Q: The design is a minibinder against a NIL domain-containing protein from Pedobacter.

Target: MSQHLSNRQIAPHHQVLNLPLSYQERLKANPDWPSKQVFKLEVHGSSNAEAILSEIAQRFSVRSQVVVSQIEQISGVRYGSLIVEIAGHPWDQKLAIDHCRCQGLSTQLLGYV

Starting design: QLYYALNAKFSAEEVEEIIEMALKELARDGYGDGGLSEEEMEEVIDEIADMLENGPTYEELREKADKNPKKAYFLASVLLAVVRYLLEKEAQQ

Computed backbone of the complex, before any changes:
């Protein structure tokens, strides 16, 4: 099961929004702190991602930046994905992303920049 | 709410369980390991086990994280594991 890590790297590019190739070339598998973590966030429901990103900036001393956004609203329900950079001290970055998961966002680490 | 639960000392068995929880989180997709090698991880694990047996405060863990960015990601994972461990113990009672 965990021995299939190489397939994990191939699969995300089919599910990731259109990242520019120049950006993809900058993504690193390992951090060189102070690195930013780059996450894909999956959004369900009407209001979660923007409020959650604002909340983590206030609570954990991180900064977030949306790199790609593909959010649709259908019948009052939001669907889609964001790719975000999370900057800050690694302690704060870890607490922030865990908070996002606790608030119901699906998160996937894409790498570091 | 998340990080003021650290005022307890943990037995050696509890420390092992908490560290195992933190390591499982680091091994999952979507979290990352913060850039520690396995050798570095073993050294940090020994250091953290000692801290947990002595009942660290949040501020003590944060101060160590501030001085060691590479260790900080794992230290935060341990904090989160302590909180989860305590919540799970409360739910079992």
């Amino acid at each position: 099961m965990s021995q299939h890590l190489s397939n994990r790297q191939i699969a995300p590019h089919h599910q990731v929004l259109n990242l520019p190739l120049s950006y993809q070339e900058r993504l690193k598998a390992n951090p060189d702190w102070p690195s930013k973590q780059v996450f894909k966030l999956e959004v369900h429901g009407s209001s979660n991602a923007e409020a959650i990103l604002s909340e983590i900036a206030q609570r954990f001393s991180v900064r977030s930046q949306v790199v790609v956004s593909q959010i649709e609203q259908i019948s009052g329900v939001r669907y889609g994905s964001l790719i975000v950079e999370i900057a800050g001290h690694p302690w704060d970055q870890k607490l922030a992303i865990d908070h996002c998961r606790c608030q119901g966002l699906s998160t996937q680490l894409l790498g570091y920049v | 709410q998340l990080y003021y639960a650290l005022n307890a000392k943990f037995s050696a068995e509890e420390v092992e369980e908490i560290i195992e929880m933190a390591l499982k989180e680091l091994a999952r997709d979507g979290y990352g390991d913060g850039g520690l090698s396995e050798e570095e991880m073993e050294e940090v694990i020994d250091e953290i086990a000692d801290m947990l047996e002595n009942g660290p405060t949040y501020e003590e863990l944060r101060e160590k994280a501030d001085k060691n960015p590479k260790k900080a990601y794992f230290l935060a994972s341990v904090l989160l594991a302590v909180v989860r461990y305590l919540l799970e113990k409360e739910a079992q009672q």

How does it sit?

A: All structures and outcomes here are computed predictions, untested by experiment. The binder's third and fourth helices surround target Trp91 with Tyr58, Leu61, Arg62, Ala65, Ala72, Leu75, Ala76 and Leu79. Binder Arg62 and Arg84 form salt bridges with target Asp92 and Asp98, respectively.

Q: Each trial mutates the parent, the best binder so far. The first changes aspartate 66 to glutamate, tyrosine 73 to arginine and serine 77 to aspartate. Tyr73 hydrogen-bonds to target Gln37 and packs against Pro90 and Lys94; the others graze His89 and Lys94. Is affinity gained?

A: No, predicted affinity falls sharply, with no reliable pose. Losing the aromatic ring may contribute.

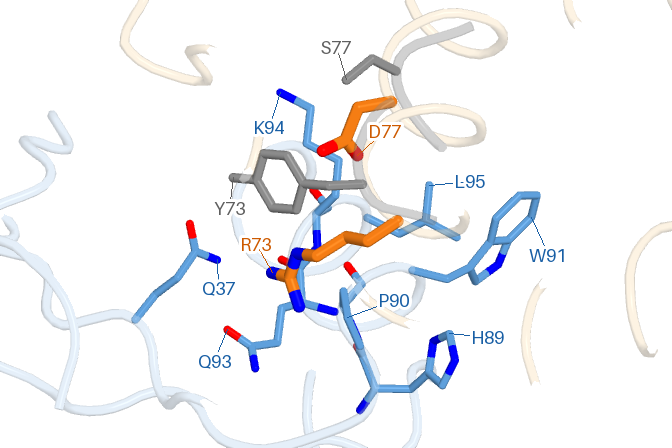
Tyrosine 73 to arginine and serine 77 to aspartate, overlaid on the parent's pose near Gln37 and Lys94, with old side chains gray, new ones orange and target residues blue. Throughout, dashed lines are the polar contacts of just the one model drawn; the text goes by what most predictions agree on, which may be fewer bonds.

Q: Consider proline 69 to phenylalanine and alanine 76 to glutamate. Pro69 meets target Pro90; Ala76 meets Trp91 and Lys94. Do they raise, lower or preserve binding?

A: They greatly lower predicted binding, leaving the pose uncertain. Both replacements may be too bulky.

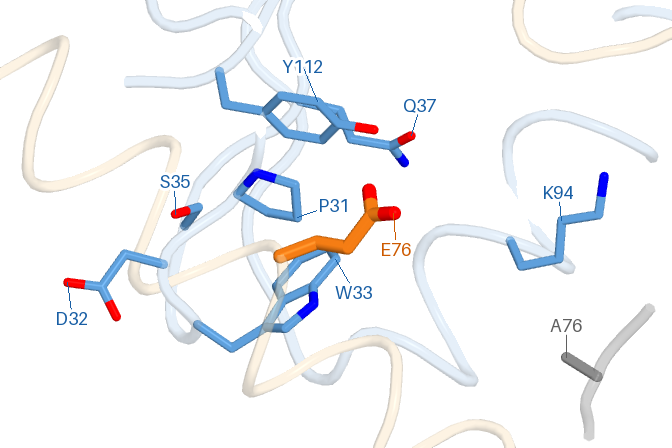
Alanine 76 to glutamate, overlaid near target Gln37 and Lys94.

Q: Is tyrosine 31 to phenylalanine, glycine 34 to leucine and leucine 80 to methionine an improvement? Tyr31 brushes target Gln37 and Leu109, Gly34 brushes Pro31 and Trp33, and Leu80 rests on Lys94, Leu95 and Asp98.

A: No, a predicted step backward. Phe31 packs against target Leu109 and Tyr112, and Leu34 makes only glancing contacts. Met80 loses Lys94, perhaps outweighing the added packing.

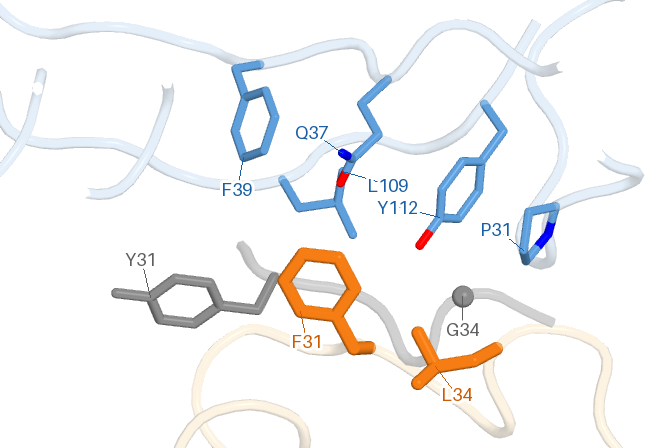
Tyrosine 31 to phenylalanine and glycine 34 to leucine near target Leu109 and Tyr112, with the parent overlaid on the new pose.

Q: Characterise arginine 28 to aspartate with alanine 65 to threonine. Arg28 lies near the target's like-charged Arg101; Ala65 touches Trp91 and has a backbone hydrogen bond with His89.

A: Unfavourable: modelled binding suffers. Asp28 has no lasting contact. Thr65 keeps Trp91 but loses the His89 bond, possibly through crowding.

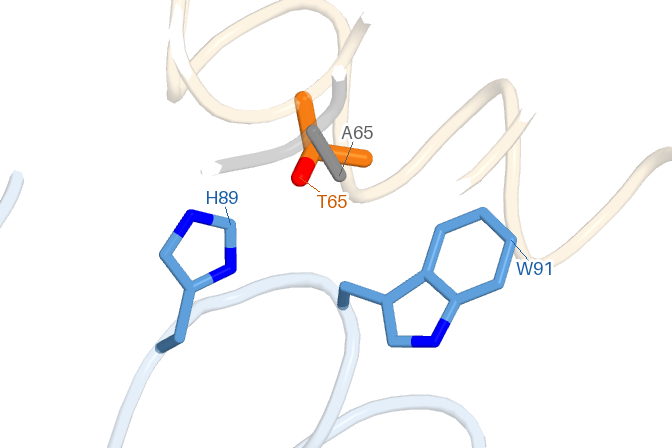
Alanine 65 to threonine beside target His89 and Trp91.

Q: Do proline 69 to aspartate and alanine 76 to glutamine, at the contacts with target Pro90, Trp91 and Lys94, gain affinity?

A: No, computed affinity drops steeply, without a dependable pose. These sites may need compact, nonpolar residues.

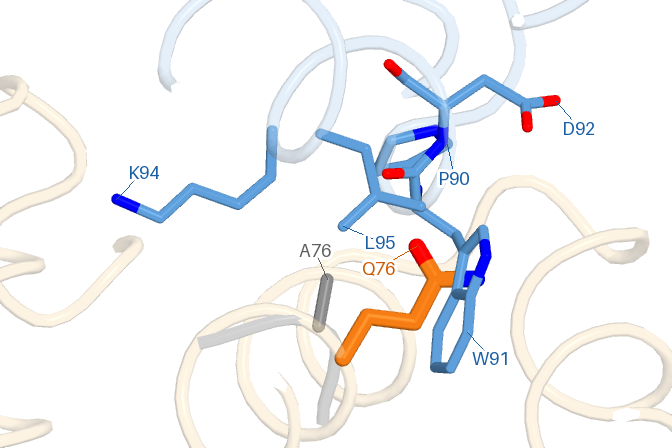
Alanine 76 to glutamine, overlaid near target Trp91 and Lys94.

Q: Consider glycine 30 to alanine, arginine 62 to glutamate and leucine 75 to valine. Gly30 grazes target Leu109, the others flank Trp91, and Arg62 pairs with Asp92. Which way does binding move?

A: Far down in the prediction, with no settled pose. Glutamate would plausibly repel Asp92.

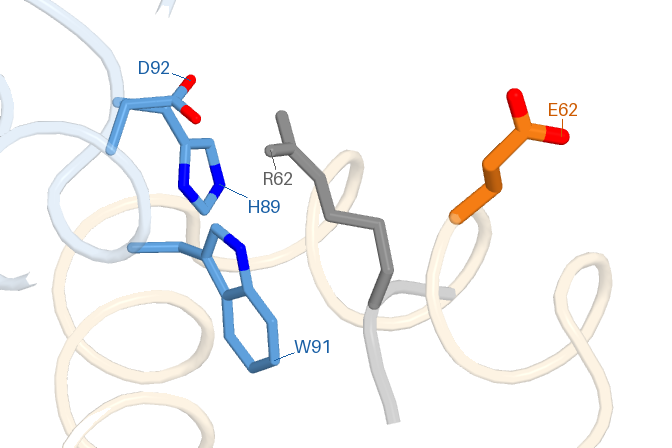
Arginine 62 to glutamate, overlaid near target Trp91 and Asp92.

Q: Does glycine 34 to alanine, leucine 75 to alanine and alanine 76 to glutamate improve on the parent? Gly34 skims target Trp33; the others contact Trp91.

A: No, a large predicted step backward, with placement unresolved. Removing hydrophobic surface and adding charge probably spoils the pocket for Trp91.

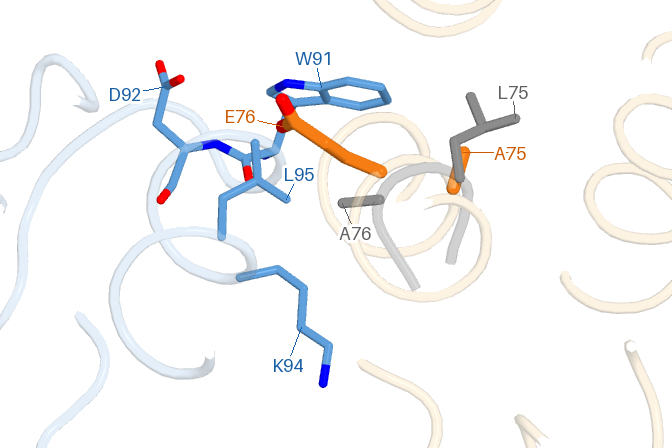
Alanine 76 to glutamate and leucine 75 to alanine, overlaid near target Trp91.

Q: Characterise alanine 65 to methionine, alanine 72 to valine and tyrosine 73 to glutamate. Both alanines touch target Trp91, while Ala72 and Tyr73 cover Pro90.

A: Very unfavourable for predicted binding, and no trustworthy pose emerges. Crowding and the missing ring could both matter.

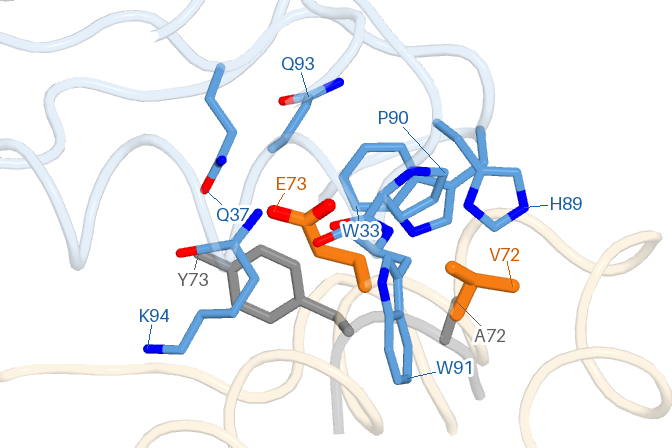
Tyrosine 73 to glutamate and alanine 72 to valine, overlaid near target Gln37 and Pro90.

Q: Do glycine 32 to serine, aspartate 66 to asparagine and alanine 72 to histidine gain affinity? The first two graze target Tyr112 and His89; Ala72 abuts Pro90 and Trp91.

A: No, expected affinity plunges, and the pose is doubtful. Histidine may not fit alanine's space.

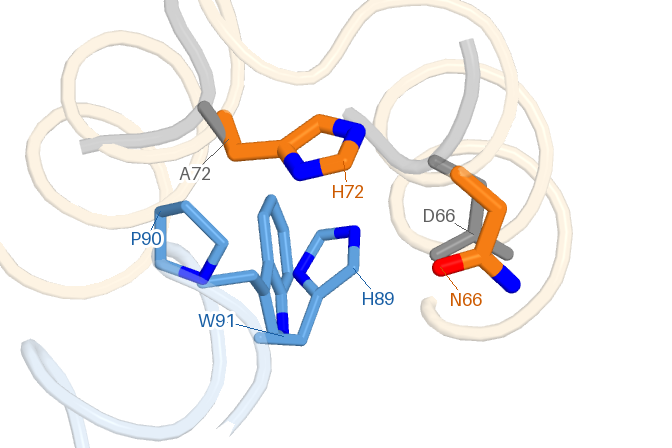
Alanine 72 to histidine and aspartate 66 to asparagine near target His89, Pro90 and Trp91.

Q: Consider aspartate 29 to leucine and leucine 61 to methionine. Asp29 just reaches target Arg101; Leu61 lies against Trp91. Is binding preserved?

A: It is predicted to fall greatly, with no clear docking. Losing an acid near Arg101 or reshaping the pocket could be responsible.

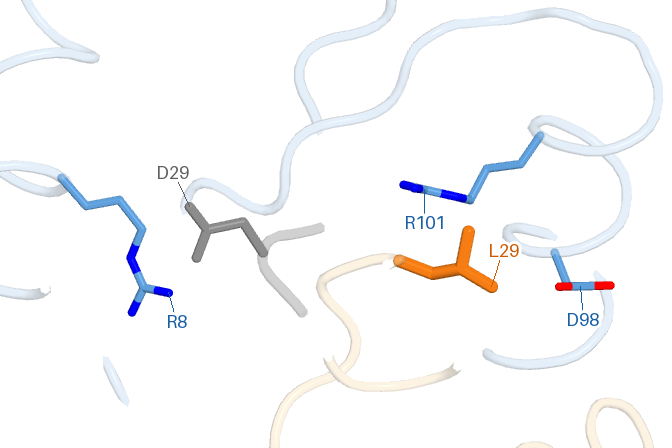
Aspartate 29 to leucine, overlaid near target Asp98 and Arg101.

Q: Is arginine 28 to proline, aspartate 33 to glutamate and proline 69 to glutamate an improvement? Arg28 neighbours target Arg101, Asp33 has no steady partner, and Pro69 meets Pro90.

A: No, a major predicted setback, without a credible pose. Proline may disrupt the binder's first helix, and glutamate may suit Pro90 poorly.

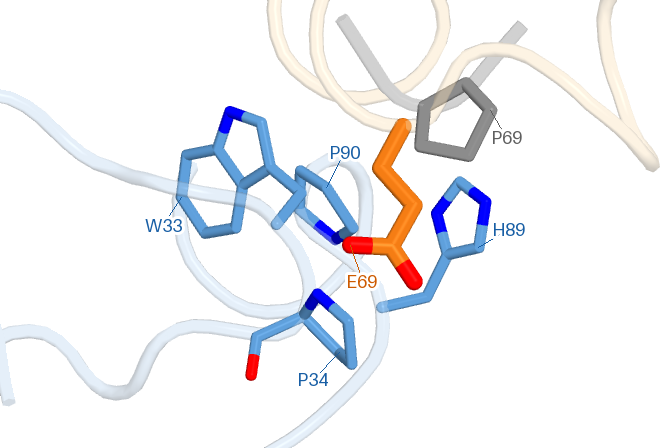
Proline 69 to glutamate, overlaid near target His89 and Pro90.

Q: Characterise glycine 30 to asparagine with alanine 76 to leucine. Gly30 skims target Leu109; Ala76 contacts Trp91 and Lys94.

A: Strongly unfavourable for modelled binding, with placement uncertain. Leucine is nonpolar, so size may be the shared problem at position 76.

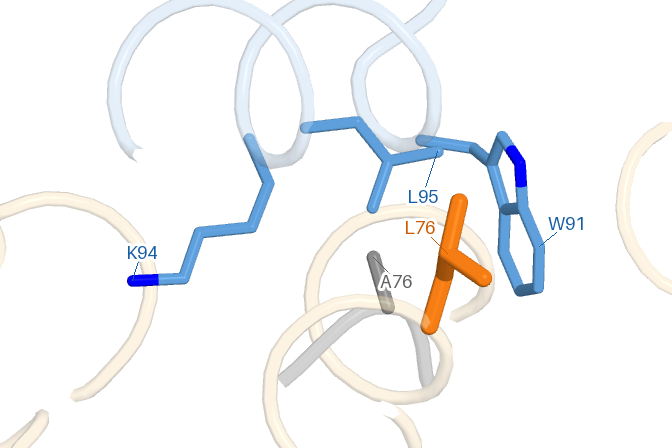
Alanine 76 to leucine, overlaid near target Trp91 and Lys94.

Q: Do arginine 62 to lysine, leucine 79 to methionine and leucine 80 to glutamate gain affinity? Arg62 pairs with target Asp92, Leu79 touches Trp91 and Leu95, and Leu80 spans Lys94, Leu95 and Asp98.

A: No, predicted affinity declines. Met79 keeps its contacts, but Lys62 loses the salt bridge and Glu80 sits near acidic Asp98, suggesting poorer charge matching.

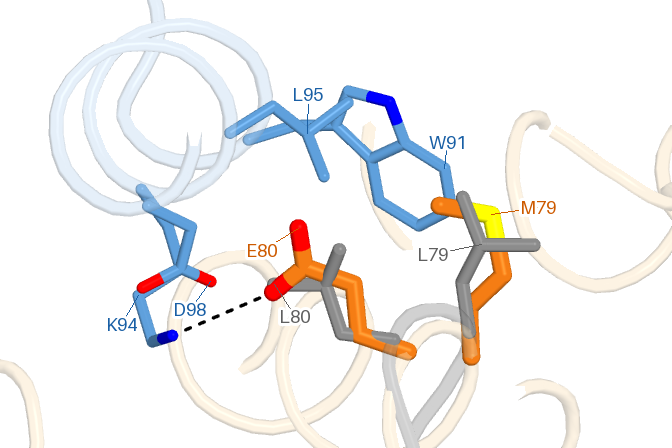
Leucine 80 to glutamate and leucine 79 to methionine near target Leu95 and Asp98.

Q: Consider leucine 61 to phenylalanine and alanine 65 to methionine, both against target Trp91. Do they raise or lower binding?

A: They lower computed binding sharply. Both still touch Trp91, but the His89 bond disappears and binder Tyr58 loses Trp91. The added bulk probably distorts the pocket.

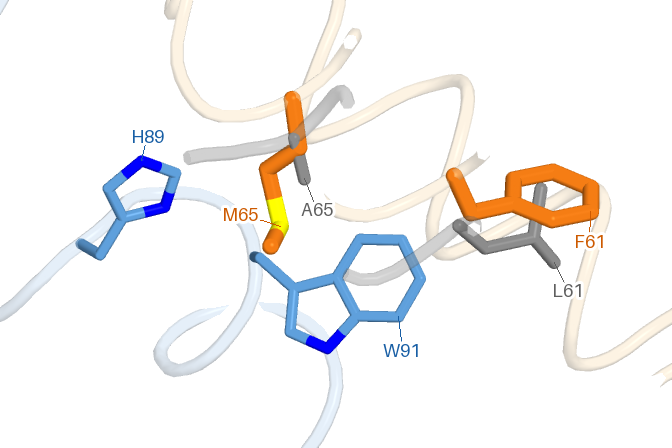
Alanine 65 to methionine and leucine 61 to phenylalanine beside target His89 and Trp91.

Q: Is glycine 30 to glutamine, tyrosine 73 to glutamine and leucine 75 to aspartate an improvement? Gly30 grazes target Leu109, Tyr73 bonds to Gln37, and Leu75 meets Trp91.

A: No, it is predicted to be far worse. The pose changes, and none of the three holds a contact. Burying aspartate against tryptophan is probably costly.

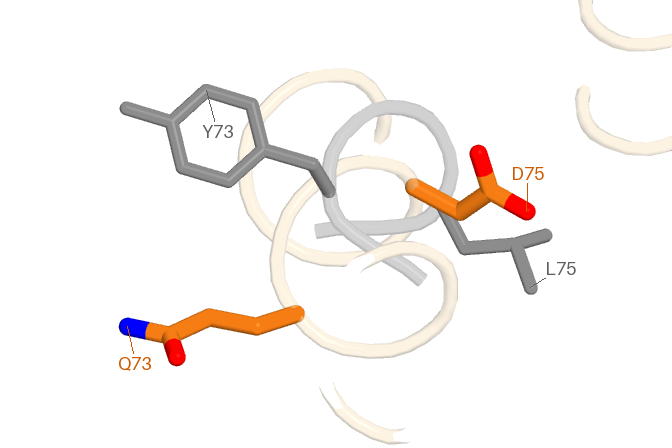
Tyrosine 73 to glutamine and leucine 75 to aspartate, with the parent overlaid on the new pose and no target residue nearby.

Q: Characterise leucine 75 to glutamate with leucine 80 to lysine. Their contacts include target Trp91 and Leu95, respectively.

A: Very unfavourable for predicted binding, with no convincing pose. Charges likely suit this hydrophobic patch poorly.

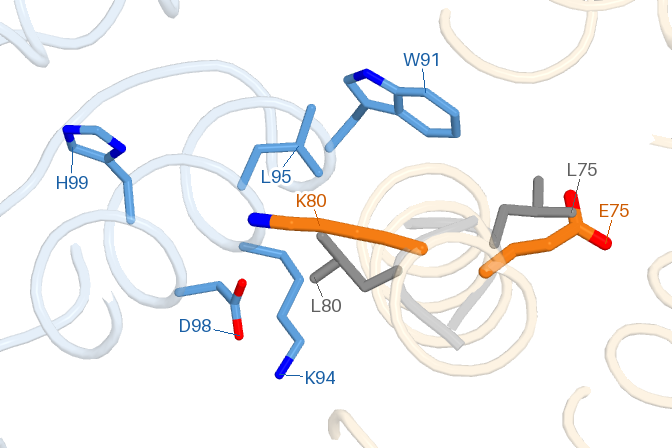
Leucine 80 to lysine and leucine 75 to glutamate, overlaid near target Trp91 and Leu95.

Q: Do leucine 23 to phenylalanine and glutamate 42 to aspartate gain affinity? They sit in the first and second helices, without steady target contacts.

A: Yes, predicted affinity improves, and this becomes the parent. Neither new residue engages the target, but binder Tyr31 now packs against Pro31 and Trp33 and hydrogen-bonds to Trp33. The effect seems indirect; the contacts do not show how it arises.

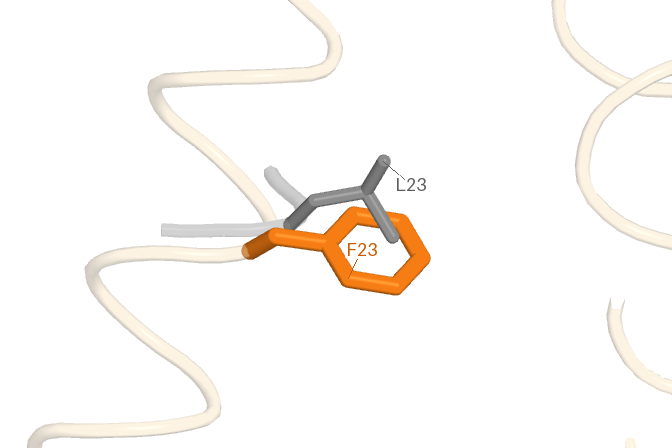
Leucine 23 to phenylalanine, with no target residue nearby.

Q: Consider aspartate 29 to glutamate, glycine 34 to leucine and alanine 72 to glycine. In this parent, Asp29 forms salt bridges with target Lys94 and Arg101, Gly34 grazes Pro31, and Ala72 meets Pro90 and Trp91. Do they raise or lower binding?

A: They raise predicted binding, and all three carry forward. Glu29 keeps both bridges and packs against Arg101, Leu34 gains a backbone hydrogen bond with Trp33, and Gly72 touches only lightly. Binder Tyr31 switches to target Gln37 and Leu109. Glutamate's longer reach may help, but no mutation is isolated, and Leu34 also appears in an earlier setback.

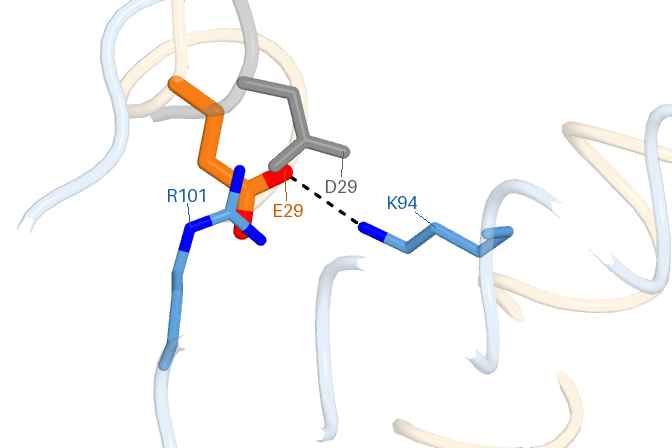
Aspartate 29 to glutamate beside target Lys94 and Arg101.

Q: Is aspartate 33 to glutamate, tyrosine 58 to valine and tyrosine 73 to lysine an improvement? Asp33 brushes target Asn30; the tyrosines pack against and hydrogen-bond to Trp91 and Gln37, respectively.

A: No, a large predicted step backward, with no reliable pose. Losing both rings probably removes too much packing.

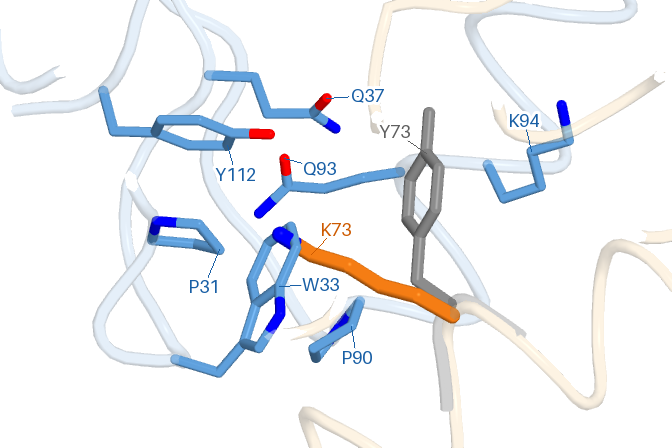
Tyrosine 73 to lysine, overlaid near target Trp33, Gln37 and Lys94.

Q: Which design is best overall?

A: The one carrying Phe23, Glu29, Leu34, Asp42 and Gly72, whose interface is confidently predicted: QLYYALNAKFSAEEVEEIIEMAFKELAREGYGDLGLSEEEMDEVIDEIADMLENGPTYEELREKADKNPKKGYFLASVLLAVVRYLLEKEAQQ

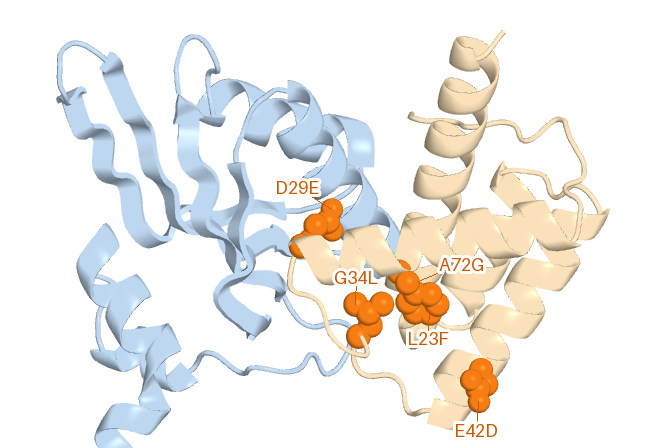
The final complex, with the target pale blue, the binder pale orange and mutated side chains as orange spheres.

Q: What does this target want from a binder?

A: Because the mutations come in groups, individual preferences are inferences. The predictions favour enclosing target Trp91 with binder Tyr58, Leu61, Leu75 and Leu79, with small residues at 65, 72 and 76. Alongside, they favour compact Pro69, aromatic Tyr73 against target Gln37, and nonpolar Leu80 on target Leu95. At the rim, they favour binder Arg62 opposite Asp92, an acid at 29 facing target Lys94 and Arg101, and loop hydrogen bonds to target Trp33 and Gln37. They disfavour crowding the pocket, burying charges in it, and removing the interface tyrosines.